# Designing a minibinder against the organic hydroperoxide resistance transcriptional regulator

The target is the organic hydroperoxide resistance transcriptional regulator from Pseudomonadota.

Target sequence: MTANTNRPSVTDKEGELRIEEQVCFSLYSLSRAFTKQYSILLKKLGITYPQYLAMMVLWQGDGLSIQEMADHIELEQATATPLIQRLEKLGLVSRVRSTADERRVEVFLTSKGRALFKKARDIPRQMGCATDLSESNAKKLIKQTNKIKTFIKENN

Starting binder sequence: MSRYSEESAREQIAELQAEGYSGTYALDEVLGDYLMEMQPGEEAAKEFRAILESAVAEYEEEQANQ

Predicted starting complex, target first:
């Protein structure tokens, strides 16, 4: 008698775990689906989704430090730096070292980066169409997900 | 086996370029995934970018020789 040939289910009626009922997995898989859809829509702009996020911050007001940009898109500064370097390579931004503090680097839009906004401003509408997510439901989803995220951050 | 190994990076770059993406866009797509998923430090990101640049150049050289 060497092997266990009987492999019963681990779940029972009281402790059933179903992957389709897990909110964390649902949000994780949705995030990947959104990112893939953005990649499709952003192809014509020649930028990726992370680059689009950084540009969104800058279109509202450039001249931000790397740390300030990292905070807006919820990245570590060490990760934001290479992202900004790629935007500079694409000619969309310029990094200017502060004369008052050589450790401070500020990010400005180029004329090409400013002009890219005209192509980008329709992306939210296109994303809404591609996901069948109404503006009203999008607002509800954003509010609910942000509430959960804030609670987690404040209590852990 | 890692998605961010040198071998995997070359395969992803080749696949994107075969689908018609430019080398610059293919590099940025793979690099962007790496940055967002792994949040590497600046030196690790620079090393991975160099691998991606090599992969783009290799694909383009192979196409020019056909």
């Amino acid at each position: 008698m060497t092997a266990n040939t009987n492999r019963p289910s681990v779940t029972d009626k009281e402790g059933e775990l179903r992957i389709e009922e897990q909110v964390c997995f649902s949000l994780y898989s949705l995030s990947r689906a959104f990112t893939k859809q953005y990649s499709i829509l952003l192809k014509k702009l020649g930028i990726t989704y992370p680059q689009y996020l950084a540009m969104m911050v800058l279109w509202q007001g450039d001249g931000l430090s790397i740390q300030e940009m990292a905070d807006h898109i919820e990245l570590e500064q060490a990760t934001a730096t290479p992202l900004i370097q790629r935007l500079e390579k694409l000619g969309l931004v310029s990094r200017v070292r502060s004369t008052a503090d050589e450790r401070r680097v500020e990010v400005f839009l180029t004329s090409k980066g400013r002009a890219l906004f005209k192509k980008a401003r329709d992306i939210p509408r296109q994303m809404g169409c591609a996901t069948d997510l109404s503006e009203s439901n999008a607002k509800k989803l954003i509010k609910q997900t942000n509430k959960i995220k804030t609670f987690i951050k404040e209590n852990n | 086996m890692s998605r961010y190994s040198e071998e995997s990076a070359r395969e992803q770059i080749a696949e994107l370029q075969a689908e018609g993406y430019s080398g610059t866009y293919a590099l940025d797509e793979v690099l962007g995934d790496y940055l967002m998923e792994m949040q590497p430090g600046e030196e690790a990101a620079k090393e991975f970018r160099a691998i991606l640049e090599s992969a783009v150049a290799e694909y383009e050289e192979e196409q020019a020789n056909q």

Every structure and outcome described here is a computed prediction, and none rests on a binding measurement.

## 1. M36->V/Q39->R

Incorporating M36->V/Q39->R into the starting binder is predicted to reduce affinity. Binder M36, in helix 2, lies against target P50 and L75. Binder Q39, in the following loop, also meets L75 and makes a backbone hydrogen bond to target T79. The variant cannot be placed reliably on the target. Valine's shorter reach or arginine's charge may disturb the packing around L75, but their effects cannot be separated. The starting design remains the running best.

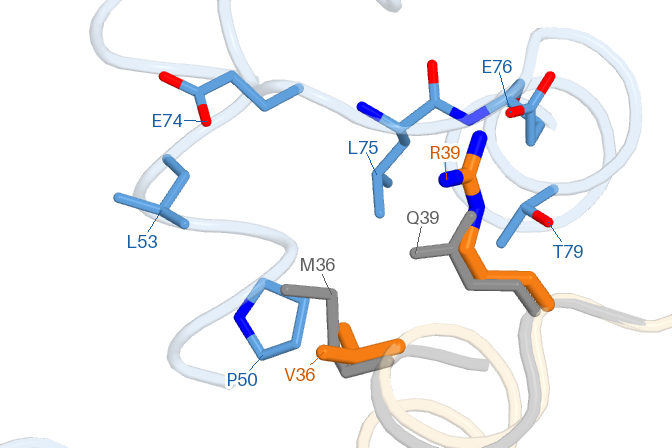
M36->V/Q39->R overlaid on the earlier pose near target P50, L75 and T79, with old side chains gray, new ones orange and target residues blue. Here and below, any dashes link polar atoms that lie close in one sampled model; only those that persist from model to model count as bonds in the text.

## 2. E11->R

As far as binding the target goes, E11->R is predicted to be beneficial. Position 11 lies in binder helix 1, where neither glutamate nor arginine keeps a steady contact with the target, so the contacts do not explain the gain. R11 is carried forward in the new running best.

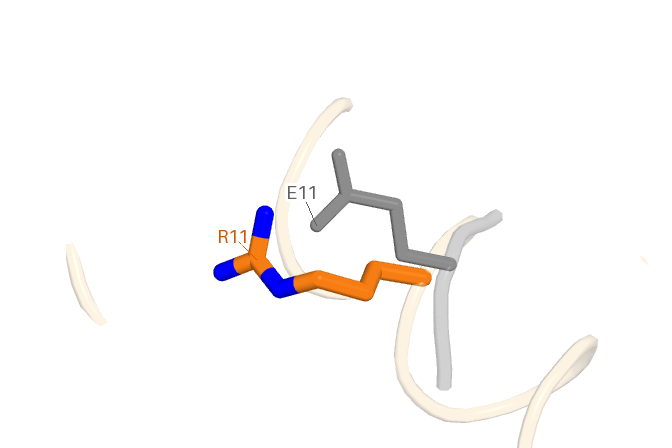
E11->R, with no target residue near enough to be drawn.

## 3. D28->N

D28->N likely makes the binder much looser than the running best. Binder D28, in helix 2, rests against target Q51, hydrogen bonds to it and forms a salt bridge with target R86. With asparagine, no dependable binding pose emerges. The amide keeps nearly the same size and can still hydrogen bond, which suggests that the negative charge is what matters.

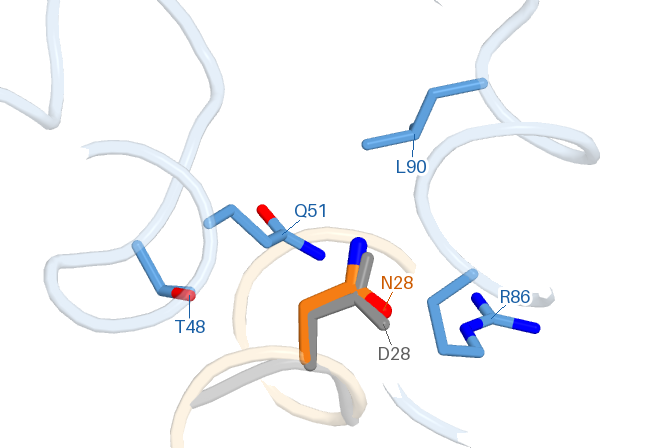
D28->N overlaid on the earlier pose, beside target Q51 and R86.

## 4. D28->T

For D28->T, the predicted verdict is a large loss. Threonine offers a hydroxyl, but it is neutral, branched and shorter in reach than aspartate, and the variant's position on the target is uncertain. Like asparagine, it cannot supply the salt bridge to target R86, which strengthens the case for a carboxylate here. The binder keeps D28.

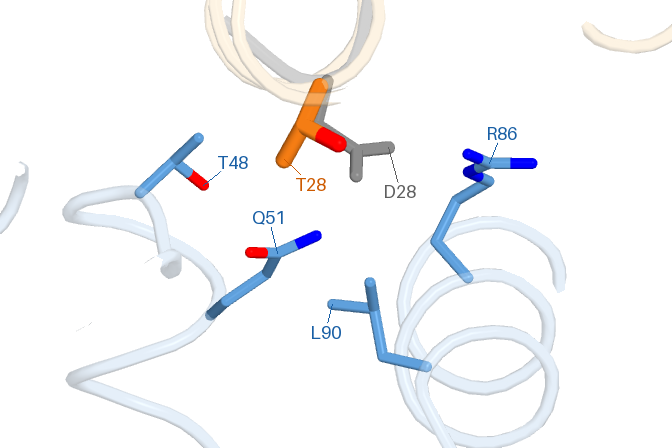
D28->T overlaid on the earlier pose, among target T48, Q51, R86 and L90.

## 5. R3->K/E42->M

It would seem that R3->K/E42->M leaves predicted affinity far lower. Binder R3, in the N-terminal loop, sits near the like charge of target R32, and lysine keeps that charge. Binder E42, in helix 3, leans on target A78 and T81. The variant has no trustworthy pose. Exchanging an acid for nonpolar methionine is the more drastic change, but neither replacement is tested alone, and neither is kept.

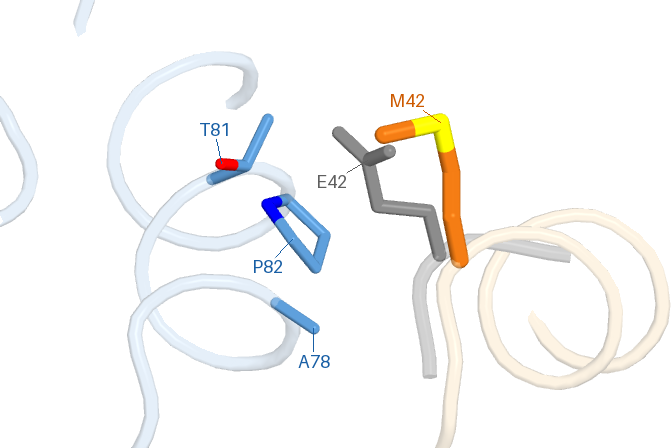
E42->M overlaid on the earlier pose, near target A78, T81 and P82.

## 6. Y21->R/E42->D

When Y21->R/E42->D is introduced, the modelled complex is much weaker. Binder Y21, in a loop, lies against target K43, so arginine would put a positive charge beside a lysine. Aspartate keeps the charge of binder E42 but may fall short of target A78 and T81. Either could contribute, and the variant's contacts are too uncertain to decide. Both replacements are dropped.

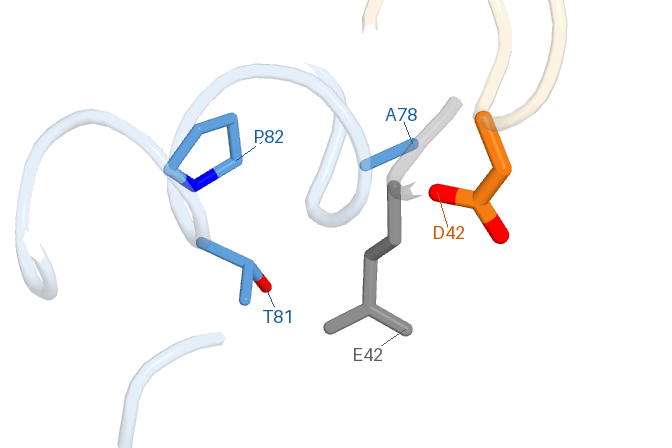
E42->D, with target A78, T81 and P82.

## 7. L35->N

Incorporating L35->N is expected to reduce affinity sharply. Binder L35, in helix 2, nestles among target T79, P82 and L83, a largely nonpolar patch. The asparagine variant finds no convincing fit. Burying an amide here would probably cost its hydrogen bonds to water while giving up leucine's hydrophobic packing. L35 stays.

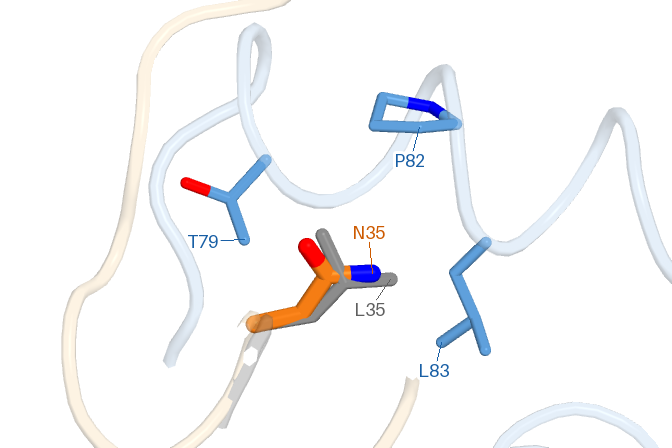
L35->N overlaid on the earlier pose, against target T79, P82 and L83.

## 8. M36->S

For predicted binding to the target, M36->S is strongly detrimental. The long, flexible methionine of binder helix 2 reaches target P50 and L75, whereas serine is small and polar and leaves the pose in doubt. Together with the valine in variant 1, this suggests that the site needs a nonpolar side chain of sufficient length. M36 is retained.

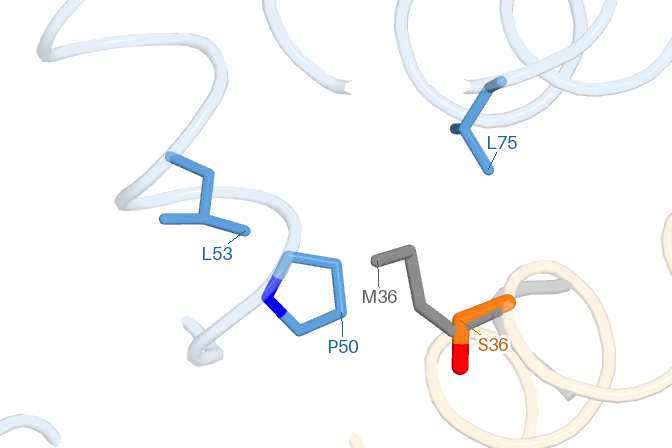
M36->S overlaid on the earlier pose, near target P50, L53 and L75.

## 9. E29->D

E29->D likely makes the binder neither tighter nor looser than the running best. Binder E29, in helix 2, only grazes target S39 and T48 in the current model, and the shorter aspartate grazes T48 alone. With the charge preserved, there appears to be little to lose. The running best keeps E29.

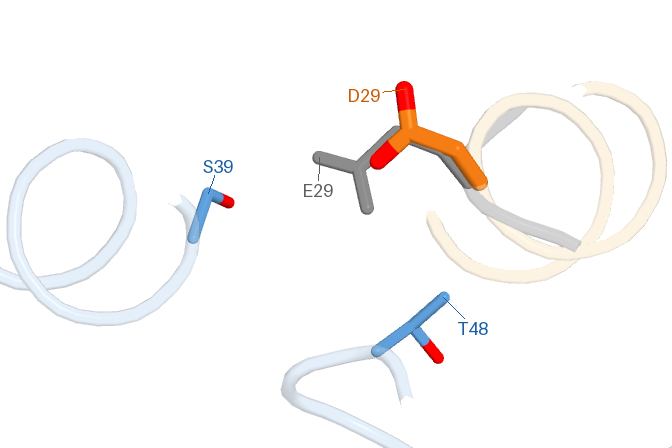
E29->D, with target S39 and T48.

## 10. L31->F/E61->A

The computed verdict on L31->F/E61->A is a gain. Binder L31, in helix 2, contacts target R86; phenylalanine keeps that contact and extends to target P82. A flat aromatic ring is well suited to lying against both arginine and proline. Binder position 61, in helix 3, has no lasting target contact before or after. The broader packing is a plausible cause, although the pair does not isolate it. Both replacements enter the running best.

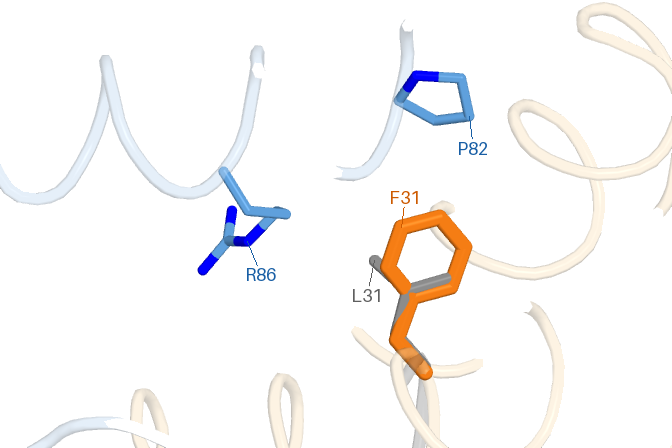
L31->F, with target P82 and R86.

## 11. G41->F

It would seem that G41->F leaves computed affinity much lower. Binder G41, in the loop between helices 2 and 3, just brushes target A78. With phenylalanine, the binder has no well-defined placement. Glycine permits backbone angles that other residues resist, so the ring may strain the turn or simply lack room. G41 stays.

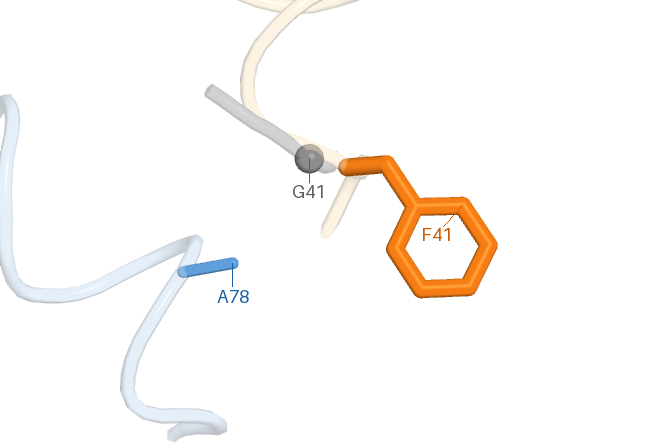
G41->F, next to target A78.

## 12. P40->Y

When P40->Y is introduced, the predicted complex is far weaker. Binder P40, in the same loop, makes a backbone hydrogen bond to target T79. Tyrosine could in principle make that bond too, yet the variant yields no reliable pose. Proline's rigid ring may hold the backbone in the shape the bond requires. P40 is kept.

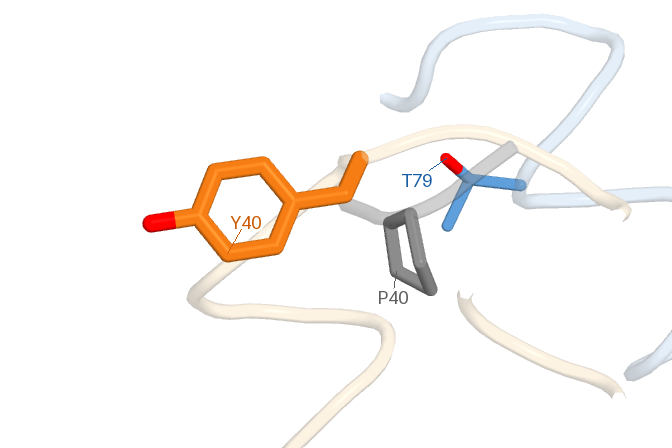
P40->Y, next to target T79.

## 13. G41->Y

Incorporating G41->Y is predicted to reduce affinity greatly. Where the glycine loop lightly touches target A78, tyrosine leaves the binding arrangement unresolved. Its hydroxyl does not rescue the aromatic ring, so bulk or lost backbone freedom is a likelier cause than polarity. The binder keeps G41.

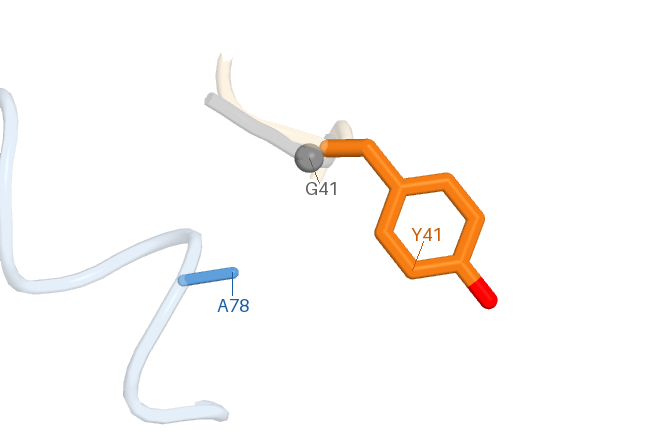
G41->Y, with target A78.

## 14. E29->D/M36->L

As far as modelled binding goes, E29->D/M36->L is detrimental. In the current running best, binder E29 hydrogen bonds to target S39; aspartate loses that bond and only skims target T48. Leucine at binder position 36 keeps methionine's contacts with target P50 and L75 and adds target Y49, while binder Q39 stops packing against target T79.

An added contact thus need not improve a design. The neutral result of variant 9 casts suspicion on leucine, but E29 lacked its hydrogen bond in that comparison, so the cause remains open. Neither replacement is kept.

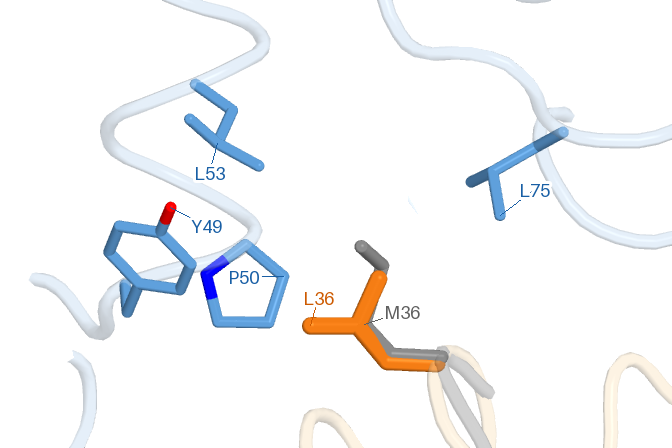
M36->L, among target Y49, P50, L53 and L75.

## 15. D28->N

D28->N, now in a binder carrying F31 and A61, likely makes it far looser than the running best. Binder D28 still hydrogen bonds to target Q51 and pairs with target R86, and asparagine again leaves the pose uncertain. The aromatic packing on R86 apparently cannot compensate for the missing charge. D28 remains.

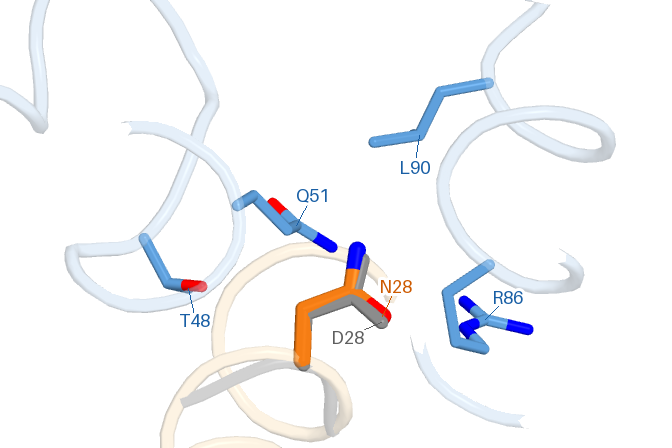
D28->N overlaid on the earlier pose, with target T48, Q51, R86 and L90.

## 16. R49->E

For R49->E, the predicted verdict is a large gain. Binder R49, in helix 3, hydrogen bonds to target Q85, but it carries a positive charge toward a basic surface, and in the starting model it lies close to target R86. Glutamate instead forms salt bridges with target R86 and K89. Turning probable repulsion into attraction seems to outweigh losing both the Q85 bond and the packing of binder Q39 against target T79. E49 joins the running best.

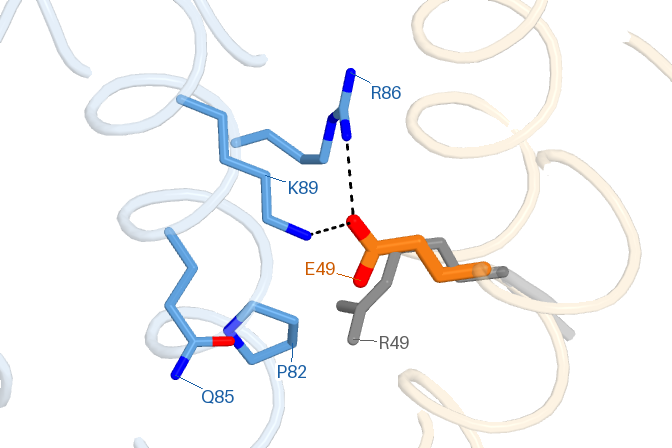
R49->E, with target P82, Q85, R86 and K89.

## 17. L35->P/E42->K

It would seem that L35->P/E42->K leaves expected affinity far lower. Proline removes the binder leucine that covers target T79, P82 and L83, and it may kink helix 2. Lysine reverses the charge of binder E42, which rests on target T81. No credible pose is available to apportion the damage, and both replacements are discarded.

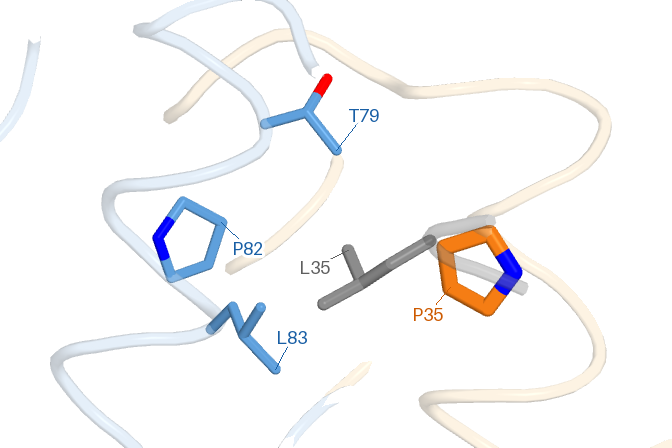
L35->P overlaid on the earlier pose, near target T79, P82 and L83.

## The resulting design

The overall best is variant 16, which carries E11->R/L31->F/R49->E/E61->A. It is predicted to bind far better than the starting design, and its interface is modelled with confidence.

Final binder sequence: MSRYSEESARRQIAELQAEGYSGTYALDEVFGDYLMEMQPGEEAAKEFEAILESAVAEYEAEQANQ

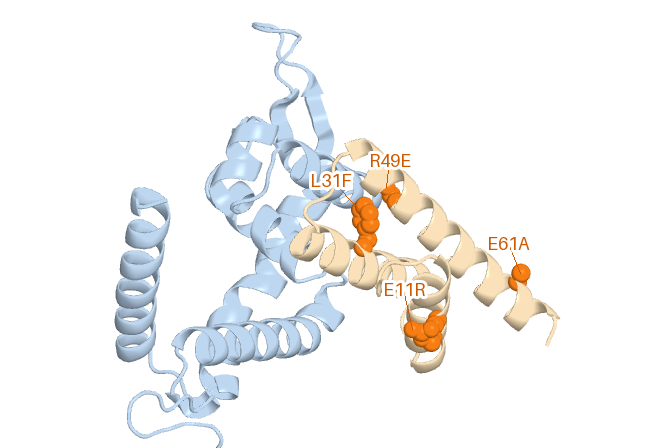
The whole final complex, with the target pale blue, the binder pale orange and side chains that differ from the start as orange spheres.

## What this target wants from a binder

The predictions favor acidic side chains facing target R86 and K89. Binder D28 pairs with R86 and hydrogen bonds to target Q51, binder E49 bridges R86 and K89, and binder E53, never varied, also pairs with K89.

They also favor substantial nonpolar side chains along binder helix 2: leucine at 35 for target T79, P82 and L83, methionine at 36 for target P50 and L75, and probably phenylalanine at 31 for target P82 and R86. The following binder loop fares best with P40 and G41 intact, and its Q39 and P40 make backbone hydrogen bonds to target T79.

Other contacts have less individual support. Binder Y21 and Y25 cover target K43, with Y25 extending over target G46 to T48, while binder E29 bonds to target S39 and binder E42 rests on target T81. Binder R11 is favored without an evident contact.

On the binder, the predictions argue against neutralizing position 28, placing a positive charge at 49, putting short polar residues at 35 or 36, and inserting aromatic rings at 40 or 41. Replacing E42 also calls for caution: every variant that does so fares far worse, although each carries another replacement as well.